Target: DUF4406 domain-containing protein from Streptomyces.

Target sequence: MILVAGPYRSGTGDDPHKLEANVRAMNQTALVLFRAGHLPVTGEALALPLLETAGSTQPGDPLFHEIFHPVAEQLLTRCDAVLRIGGPSEGADQMVARARAQGKCVYTSLTDVPAAR

Starting nanobody (numbered sequentially along the chain): EVQVVESGGGLVQPGGSLRLSCAASGFSSSNIKMLMAWYRQAPGNQHERVAIIWFDGRTGYRDSVKGRFTISRDNAKNTGYLQMNSLKSEDTAVYYCATELVNEGPGYSVNEYWGQGTQVTVSS

Folding the sequences together gives this model.
């Protein structure tokens, strides 16, 4: 299982179009990993629906920190690897640091991830 | 603008051969990596992936075409090929090339592009 980690809010000014573009980039990356025979996950794919259900109204509100960060951390513990994509992101860099501390594989390029089969 | 164009389809008798080409253009190649796949769709059926060539050059095939079809890629020309040998009537379909273009330069992106399709007809 591979966690795709990249910027969500970083560099966006919380512009909805830029947030959507970041999610799309992570999801398209995940789709390529899936076609390569991996099981991809993103923190956003799990956490954003939970945030909506809990009543979060703004990116970065207290619910975002209460739900998103613990979800991302719990996902990481179940992953074999992390793929770091995209530009500057403190959150994505923290996920990479945690992955390294847990002895997980870290990829920094989608094209360097070997096909599972 | 990125374009993907298939060519090489046509009418062939059972046991015959065709070579499909997939030319990708409209992008700067310096930071772009490319994955190519061929899909086909017969009338009344869903799209099915027939062959794929990964970023590292590893290939995958649908079981029904293994040993008969060969996918390859010329990175210098941004062109992929599907060599189809020992064609059967069940291979009759519109064949589509799909590409994944990965830009790992400034403004990271992964985008999928599809051609318009090329008809392959196998009939006696």
């Amino acid at each position: 299982m591979i966690l795709v980690a990249g910027p969500y809010r970083s560099g966006t000014g919380d512009d909805p179009h830029k947030l959507e573009a970041n999610v799309r980039a992570m999801n398209q990356t995940a789709l390529v990993l899936f076609r390569a025979g991996h099981l991809p996950v993103t923190g956003e794919a799990l956490a954003l629906p939970l945030l909506e259900t809990a009543g979060s109204t703004q990116p970065g509100d207290p619910l975002f920190h209460e739900i998103f960060h613990p979800v991302a951390e719990q996902l990481l513990t179940r992953c074999d690897a992390v793929l770091r994509i995209g530009g500057p992101s403190e959150g994505a860099d923290q996920m990479v640091a945690r992955a390294r501390a847990q002895g997980k594989c870290v990829y920094t390029s989608l094209t360097d991830v070997p096909a599972a089969r | 603008e990125v374009q993907v164009v298939e060519s090489g389809g046509g009418l062939v008798q059972p046991g015959g051969s065709l070579r499909l080409s997939c030319a990708a253009s409209g992008f700067s190649s310096s930071n772009i990596k490319m994955l190519m796949a061929w899909y086909r769709q017969a009338p009344g059926n869903q799209h099915e992936r027939v062959a794929i060539i990964w970023f590292d050059g590893r290939t995958g095939y649908r079981d029904s075409v293994k040993g008969r079809f060969t996918i390859s890629r010329d990175n210098a020309k941004n062109t992929g090929y599907l060599q189809m040998n020992s064609l059967k009537s069940e291979d009759t379909a519109v064949y589509y090339c799909a590409t994944e273009l990965v830009n790992e330069g400034p403004g990271y992106s992964v985008n999928e592009y599809w051609g318009q399709g090329t008809q392959v007809t196998v009939s006696s």

All structures and binding outcomes below were predicted by computation, not measured.

## Design 1: positions 58, 104 and 108

With binder arginine 58 mutated to glycine, glutamate 104 to aspartate and tyrosine 108 to arginine, predicted binding was far weaker than for the starting nanobody, which remained the template (the best design so far). Glu104 had hydrogen-bonded to target Ser109 and the Leu110 backbone. Tyr108 had hydrogen-bonded to target Thr29 and lain against Ile85 and Gly86, while Arg58 only grazed target Ala115. The mutant could not be placed reliably, and the loss could not be assigned to one mutation.

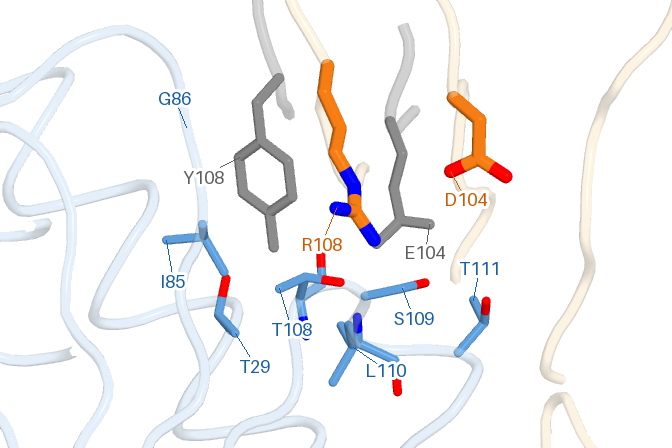
Tyrosine 108 to arginine and glutamate 104 to aspartate on the template's pose, with old side chains gray, new ones orange and target residues, including Thr29, Ile85 and Ser109, blue. The close-ups each come from a single predicted structure, whose polar contacts are dashed; some don't hold up in repeat predictions, and the text doesn't count them.

## Design 2: position 55

With phenylalanine 55 changed to histidine, the modelled association deteriorated. Binder Phe55, in CDR2, had rested against target Val32 and Thr111, and the mutant had no dependable pose. Histidine is aromatic but smaller and more polar, and probably suited these methyl-bearing side chains less well.

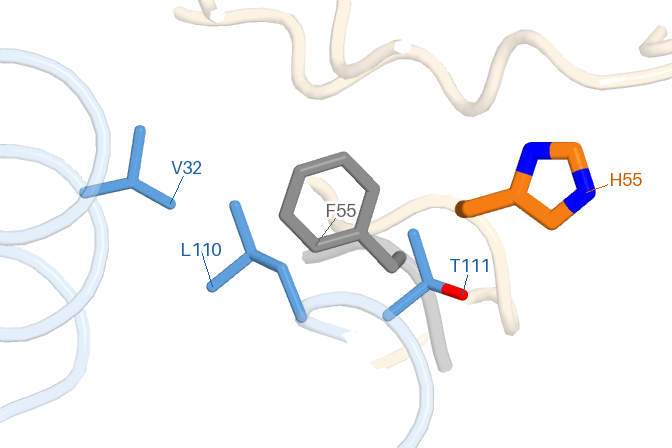
Phenylalanine 55 to histidine on the template's pose, with target Val32, Leu110 and Thr111.

## Design 3: position 108

The computed verdict on tyrosine 108 to asparagine was greatly reduced binding. No convincing complex emerged. Asparagine can form hydrogen bonds, but was probably too short to reach target Thr29 from CDR3, and it lacked the ring that had covered target Ile85 and Gly86.

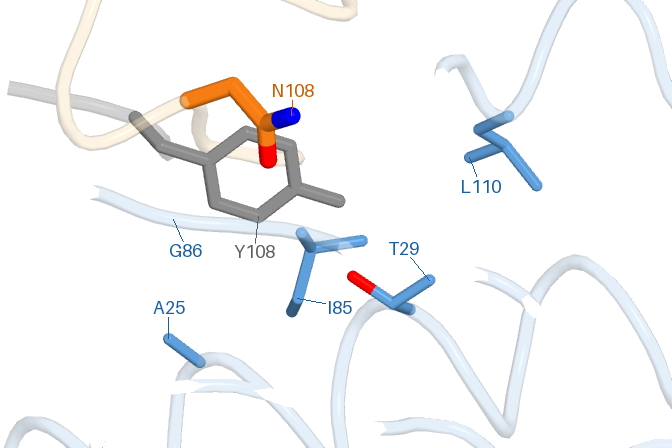
Tyrosine 108 to asparagine, with target Thr29, Ile85 and Gly86.

## Design 4: position 58

On mutation of arginine 58 to leucine, recognition of the target was predicted to continue essentially unaltered. Both side chains merely brushed target Ala115, suggesting that the positive charge at this peripheral CDR2 position contributed little. The template was kept.

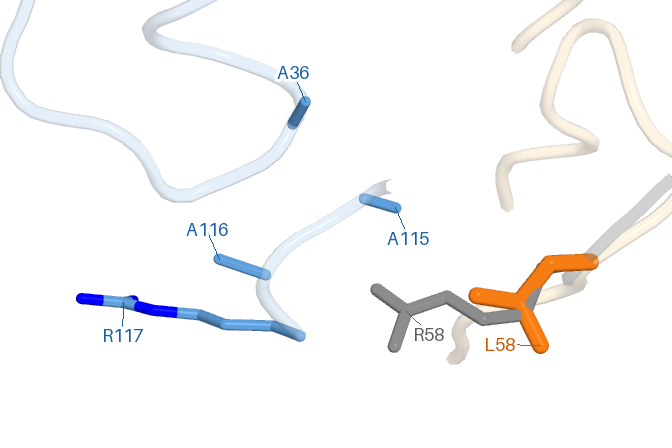
Arginine 58 to leucine, with target Ala36, Ala115 and Arg117.

## Design 5: positions 54, 56 and 58

With tryptophan 54 changed to leucine, aspartate 56 to valine and arginine 58 to phenylalanine, predicted binding went down sharply. In the template's CDR2, Trp54 had packed against target Ala36, Asp56 had no lasting contact and Arg58 skimmed target Ala115. Removal of the broad indole ring was a plausible cause, but the mutations came together and the mutant's pose was uncertain.

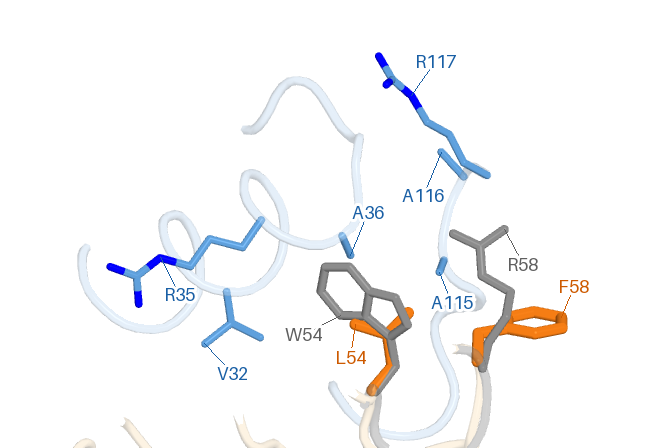
Arginine 58 to phenylalanine and tryptophan 54 to leucine on the template's pose, with target Arg35, Ala36, Ala115 and Arg117.

## Design 6: position 110

In the prediction, the valine 110 to glutamine mutant looked like a large step backward. Binder Val110, in CDR3, had sat against Gln28 on a target helix. The mutant gave no trustworthy pose, perhaps because a longer, polar side chain could not reproduce the close fit of valine.

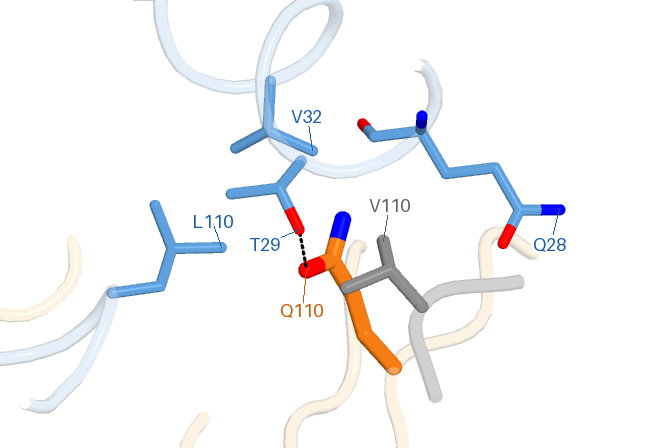
Valine 110 to glutamine, with target Gln28, Thr29 and Val32.

## Design 7: position 104

With the glutamate 104 to tryptophan mutation in place, computed binding was much weaker than for the template. Binder Glu104 had hydrogen-bonded to target Ser109 and the Leu110 backbone, where a loop meets a helix. A bulky indole cannot accept hydrogen bonds as a carboxylate does, which may explain why no reliable complex was found.

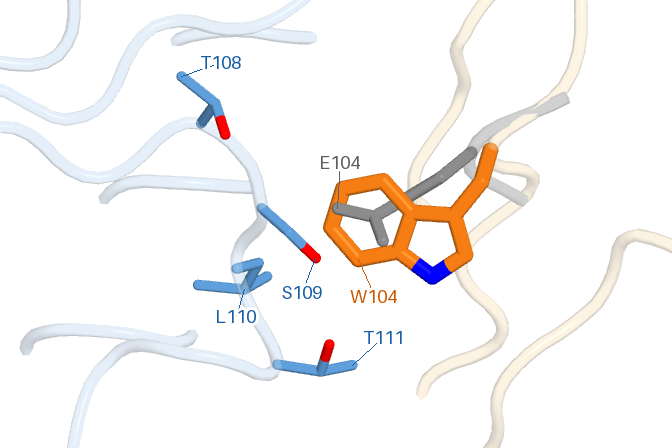
Glutamate 104 to tryptophan, with target Ser109, Leu110 and Thr111.

## Design 8: positions 58, 60 and 107

With arginine 58 mutated to lysine, glycine 60 to asparagine and glycine 107 to aspartate, the modelled association improved, and this design became the template. None of the new residues touched the target steadily, and among the old ones only Arg58 had grazed it. Elsewhere, binder Glu104 gained a hydrogen bond to target Thr111, while binder Val102 lost its contact with that residue. Replacing two glycines may have stiffened the loops, but no mutation could be credited individually.

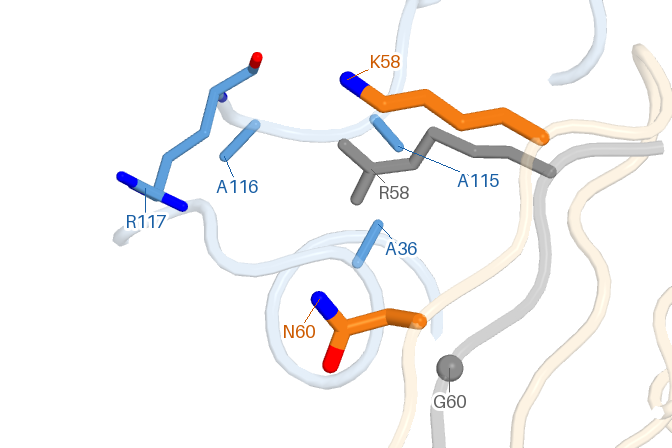
Arginine 58 to lysine and glycine 60 to asparagine, with target Ala36, Ala115 and Arg117.

## Design 9: position 110

The predicted verdict on valine 110 to tyrosine was severely reduced binding. The mutant had no well-defined position on the target. As with glutamine, the larger side chain probably did not fit where valine had met target Gln28.

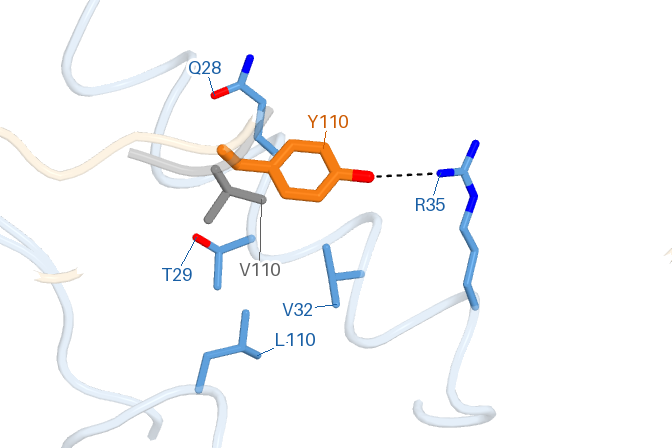
Valine 110 to tyrosine, with target Gln28, Thr29, Val32 and Arg35.

## Design 10: positions 34, 108 and 109

On mutation of binder methionine 34 to leucine, tyrosine 108 to phenylalanine and serine 109 to glutamate, recognition was predicted to deteriorate. In the template, Tyr108 contacted target Ala25, Ile85 and Gly86 and hydrogen-bonded to Thr29, whereas Phe108 retained only Ile85. The other two positions made no stable contact before or after. This pointed to the missing hydroxyl, although indirect effects of the accompanying mutations remained possible.

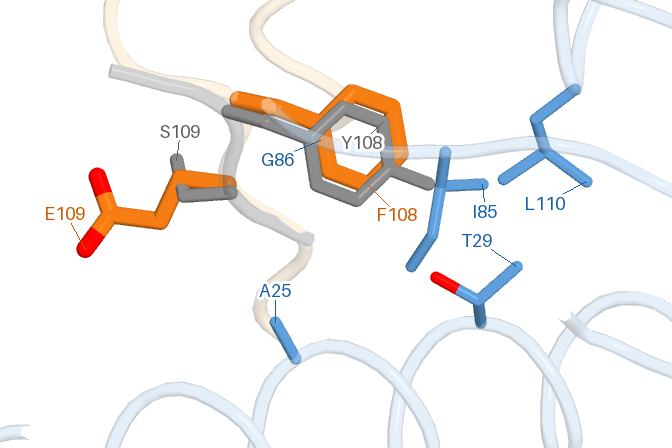
Tyrosine 108 to phenylalanine and serine 109 to glutamate, with target Ala25, Thr29, Ile85 and Gly86.

## Design 11: position 108

With tyrosine 108 changed to arginine, this time alone, computed binding fell steeply. No credible pose was obtained. Arginine has ample reach, but its flexible, charged side chain was probably a poor substitute for a ring lying against target Ala25, Ile85 and Gly86.

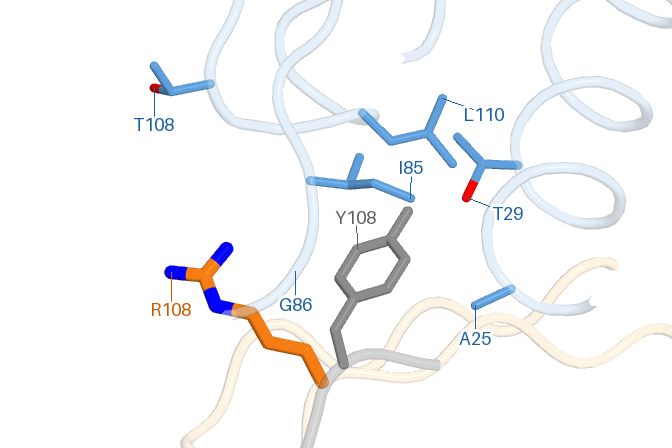
Tyrosine 108 to arginine, with target Ala25, Thr29, Ile85 and Gly86.

## Design 12: position 110

As modelled, the valine 110 to asparagine mutant looked like a major setback. It could not be positioned with confidence. Because asparagine is close to valine in size, the site beside target Gln28 appeared to require a nonpolar or beta-branched side chain as well as a small one.

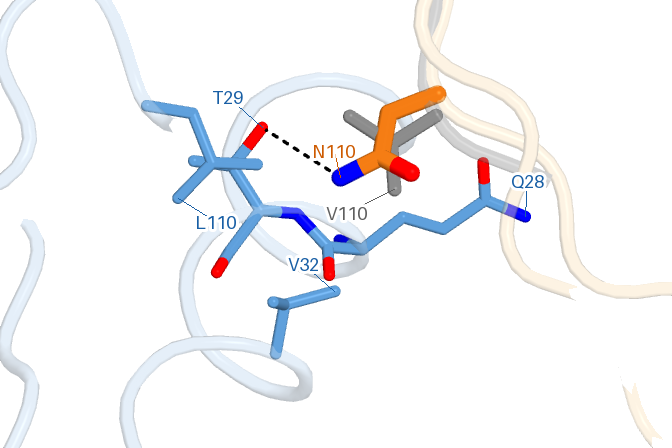
Valine 110 to asparagine, with target Gln28, Thr29 and Val32.

## Design 13: position 55

With the phenylalanine 55 to leucine mutation in place, predicted binding was weaker than for the template. Leu55 lay against target Leu110 instead of Val32 and Thr111. Target Thr111 also lost its contact with binder Lys33 and its hydrogen bond to binder Glu104. Together with the histidine result, this suggested that the site favored a side chain both aromatic and nonpolar.

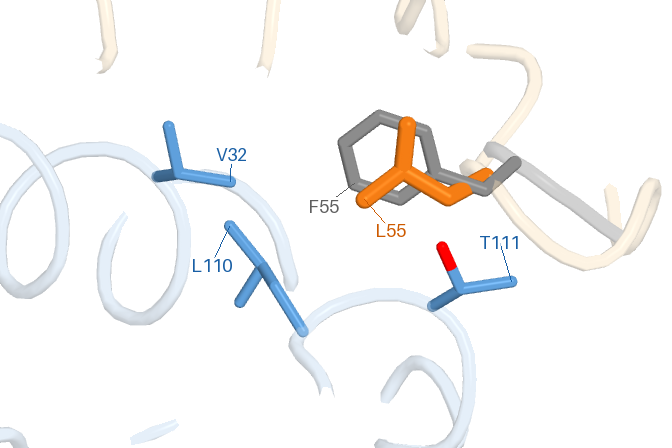
Phenylalanine 55 to leucine, with target Val32, Leu110 and Thr111.

## Design 14: position 100

With glutamate 100 changed to isoleucine, the modelled association seemed to hold, and the template was retained. Ile100 preserved the packing against target Val32 but gave up the salt bridge to target Arg35, and binder Glu104 lost its hydrogen bond to target Thr111. These polar contacts were apparently dispensable, or were offset by a more hydrophobic neighbor for Val32.

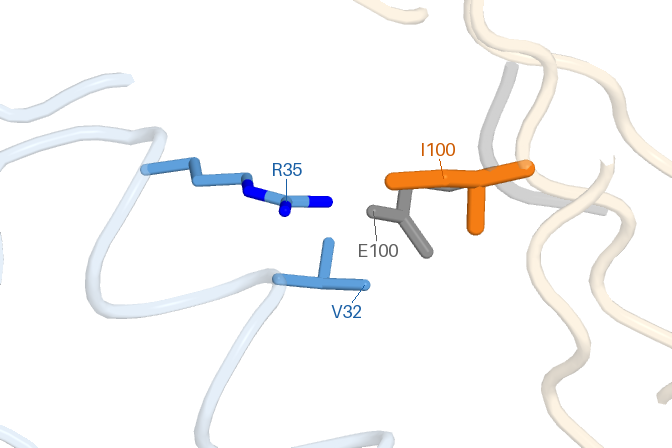
Glutamate 100 to isoleucine, with target Val32 and Arg35.

## Design 15: positions 100, 104 and 108

The computed verdict on glutamate 100 to phenylalanine, glutamate 104 to threonine and tyrosine 108 to threonine was greatly reduced binding. The original CDR3 residues had supplied, respectively, a salt bridge to target Arg35, hydrogen bonds to target Ser109 through Thr111, and the ring between target Thr29 and Ile85. The mutant's pose was unresolved. Earlier results cast suspicion on positions 104 and 108, without excluding an effect of Phe100.

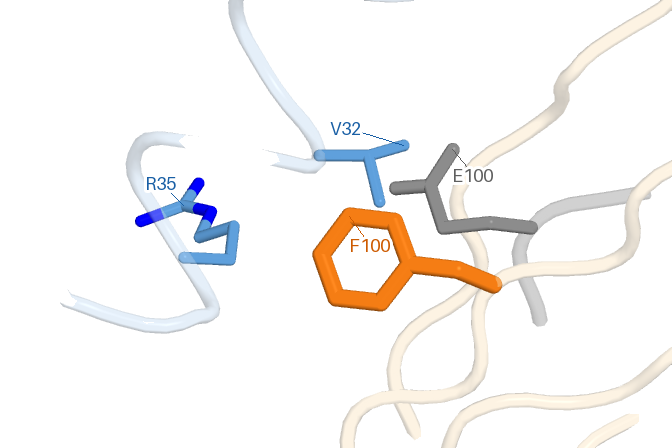
Glutamate 100 to phenylalanine, with target Val32 and Arg35.

## Design 16: position 35

On mutation of binder leucine 35 to valine, recognition was predicted to improve, and the mutant became the template. Leu35, in CDR1, had grazed target Val32, whereas Val35 made no persistent contact. The gains were in CDR2: Trp54 hydrogen-bonded to the backbone of target Arg117, Asn60 packed against the same residue, and Phe55 reached target Leu110. The bond from binder Glu104 to target Thr111 was lost. The shorter side chain may have let CDR2 settle closer.

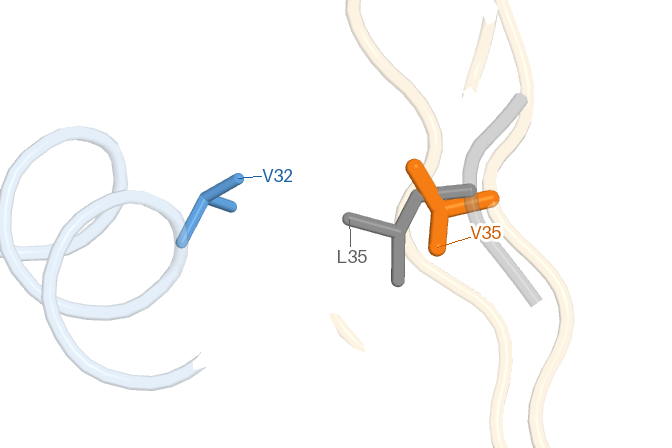
Leucine 35 to valine, with target Val32.

## Design 17: positions 100 and 102

With glutamate 100 changed to threonine and valine 102 to leucine, predicted binding went up, and both mutations entered the template. Thr100 lacked glutamate's salt bridge to target Arg35 and touched target Val32 only lightly. Leu102 rested on target Leu110, as valine had. The longer leucine may have fitted more snugly, but the contacts did not explain the gain, and neither mutation was tested alone.

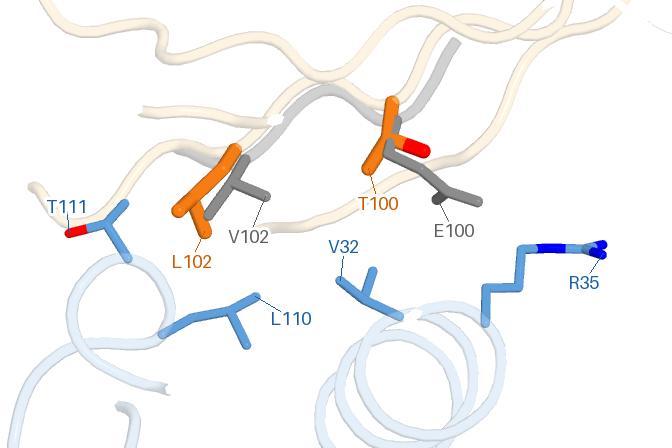
Glutamate 100 to threonine and valine 102 to leucine, with target Val32, Arg35, Leu110 and Thr111.

## Design 18: position 54

In the prediction, the tryptophan 54 to methionine mutant looked like a large step backward. Trp54 had spanned target Arg35, Ala36, Ala115 and Arg117 and hydrogen-bonded to the Arg117 backbone, whereas Met54 reached only Ala36. Binder Arg49 and Asn60 also lost their contacts with target Arg117, as did binder Val110 with target Thr29. Methionine lacks the indole's flat face and NH donor, which probably helped seat the surrounding interface.

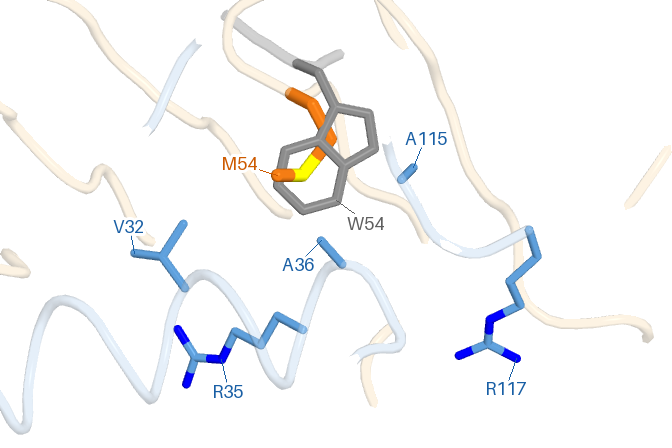
Tryptophan 54 to methionine, with target Arg35, Ala36, Ala115 and Arg117.

## Final design and target preferences

Design 17 was the best overall, with predicted binding far stronger than at the start. It carried leucine 35 to valine, arginine 58 to lysine, glycine 60 to asparagine, glutamate 100 to threonine, valine 102 to leucine and glycine 107 to aspartate.

Final sequence: EVQVVESGGGLVQPGGSLRLSCAASGFSSSNIKMVMAWYRQAPGNQHERVAIIWFDGKTNYRDSVKGRFTISRDNAKNTGYLQMNSLKSEDTAVYYCATTLLNEGPDYSVNEYWGQGTQVTVSS

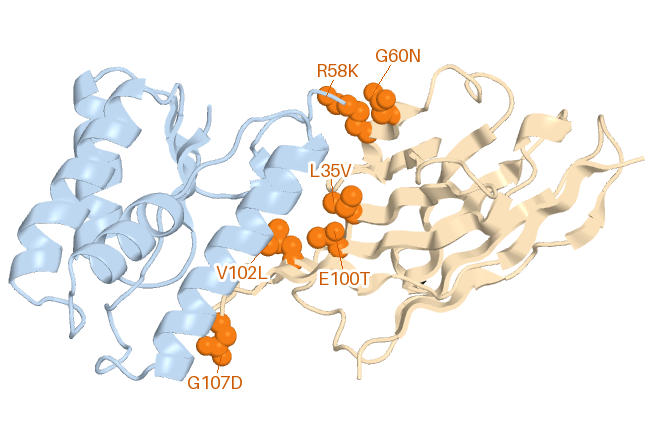
The final complex, with the target pale blue, the binder pale orange and side chains that differ from the start as orange spheres.

The predictions favored keeping the binder's original anchors. In CDR2, these were the broad, hydrogen-bonding ring of Trp54 between target Ala36 and Arg117, and the nonpolar ring of Phe55 on target Val32, Leu110 and Thr111. In CDR3, they were the Glu104 carboxylate at target Ser109 and Leu110, the Tyr108 ring and hydroxyl at target Ile85 and Thr29, and compact, nonpolar Val110 against target Gln28. Binder Tyr39, Arg49 and Glu112 made polar contacts with target Arg35 in the final model, although none was varied.

The predicted gains came from around these anchors: a smaller side chain at binder position 35, Lys58 with Asn60 and Asp107, and Thr100 with Leu102. Position 100 did not need a charge. The predictions argued against replacing the rings at 54, 55 or 108 with smaller or more polar groups, placing a bulky aromatic at 104, or putting a larger or polar residue at 110.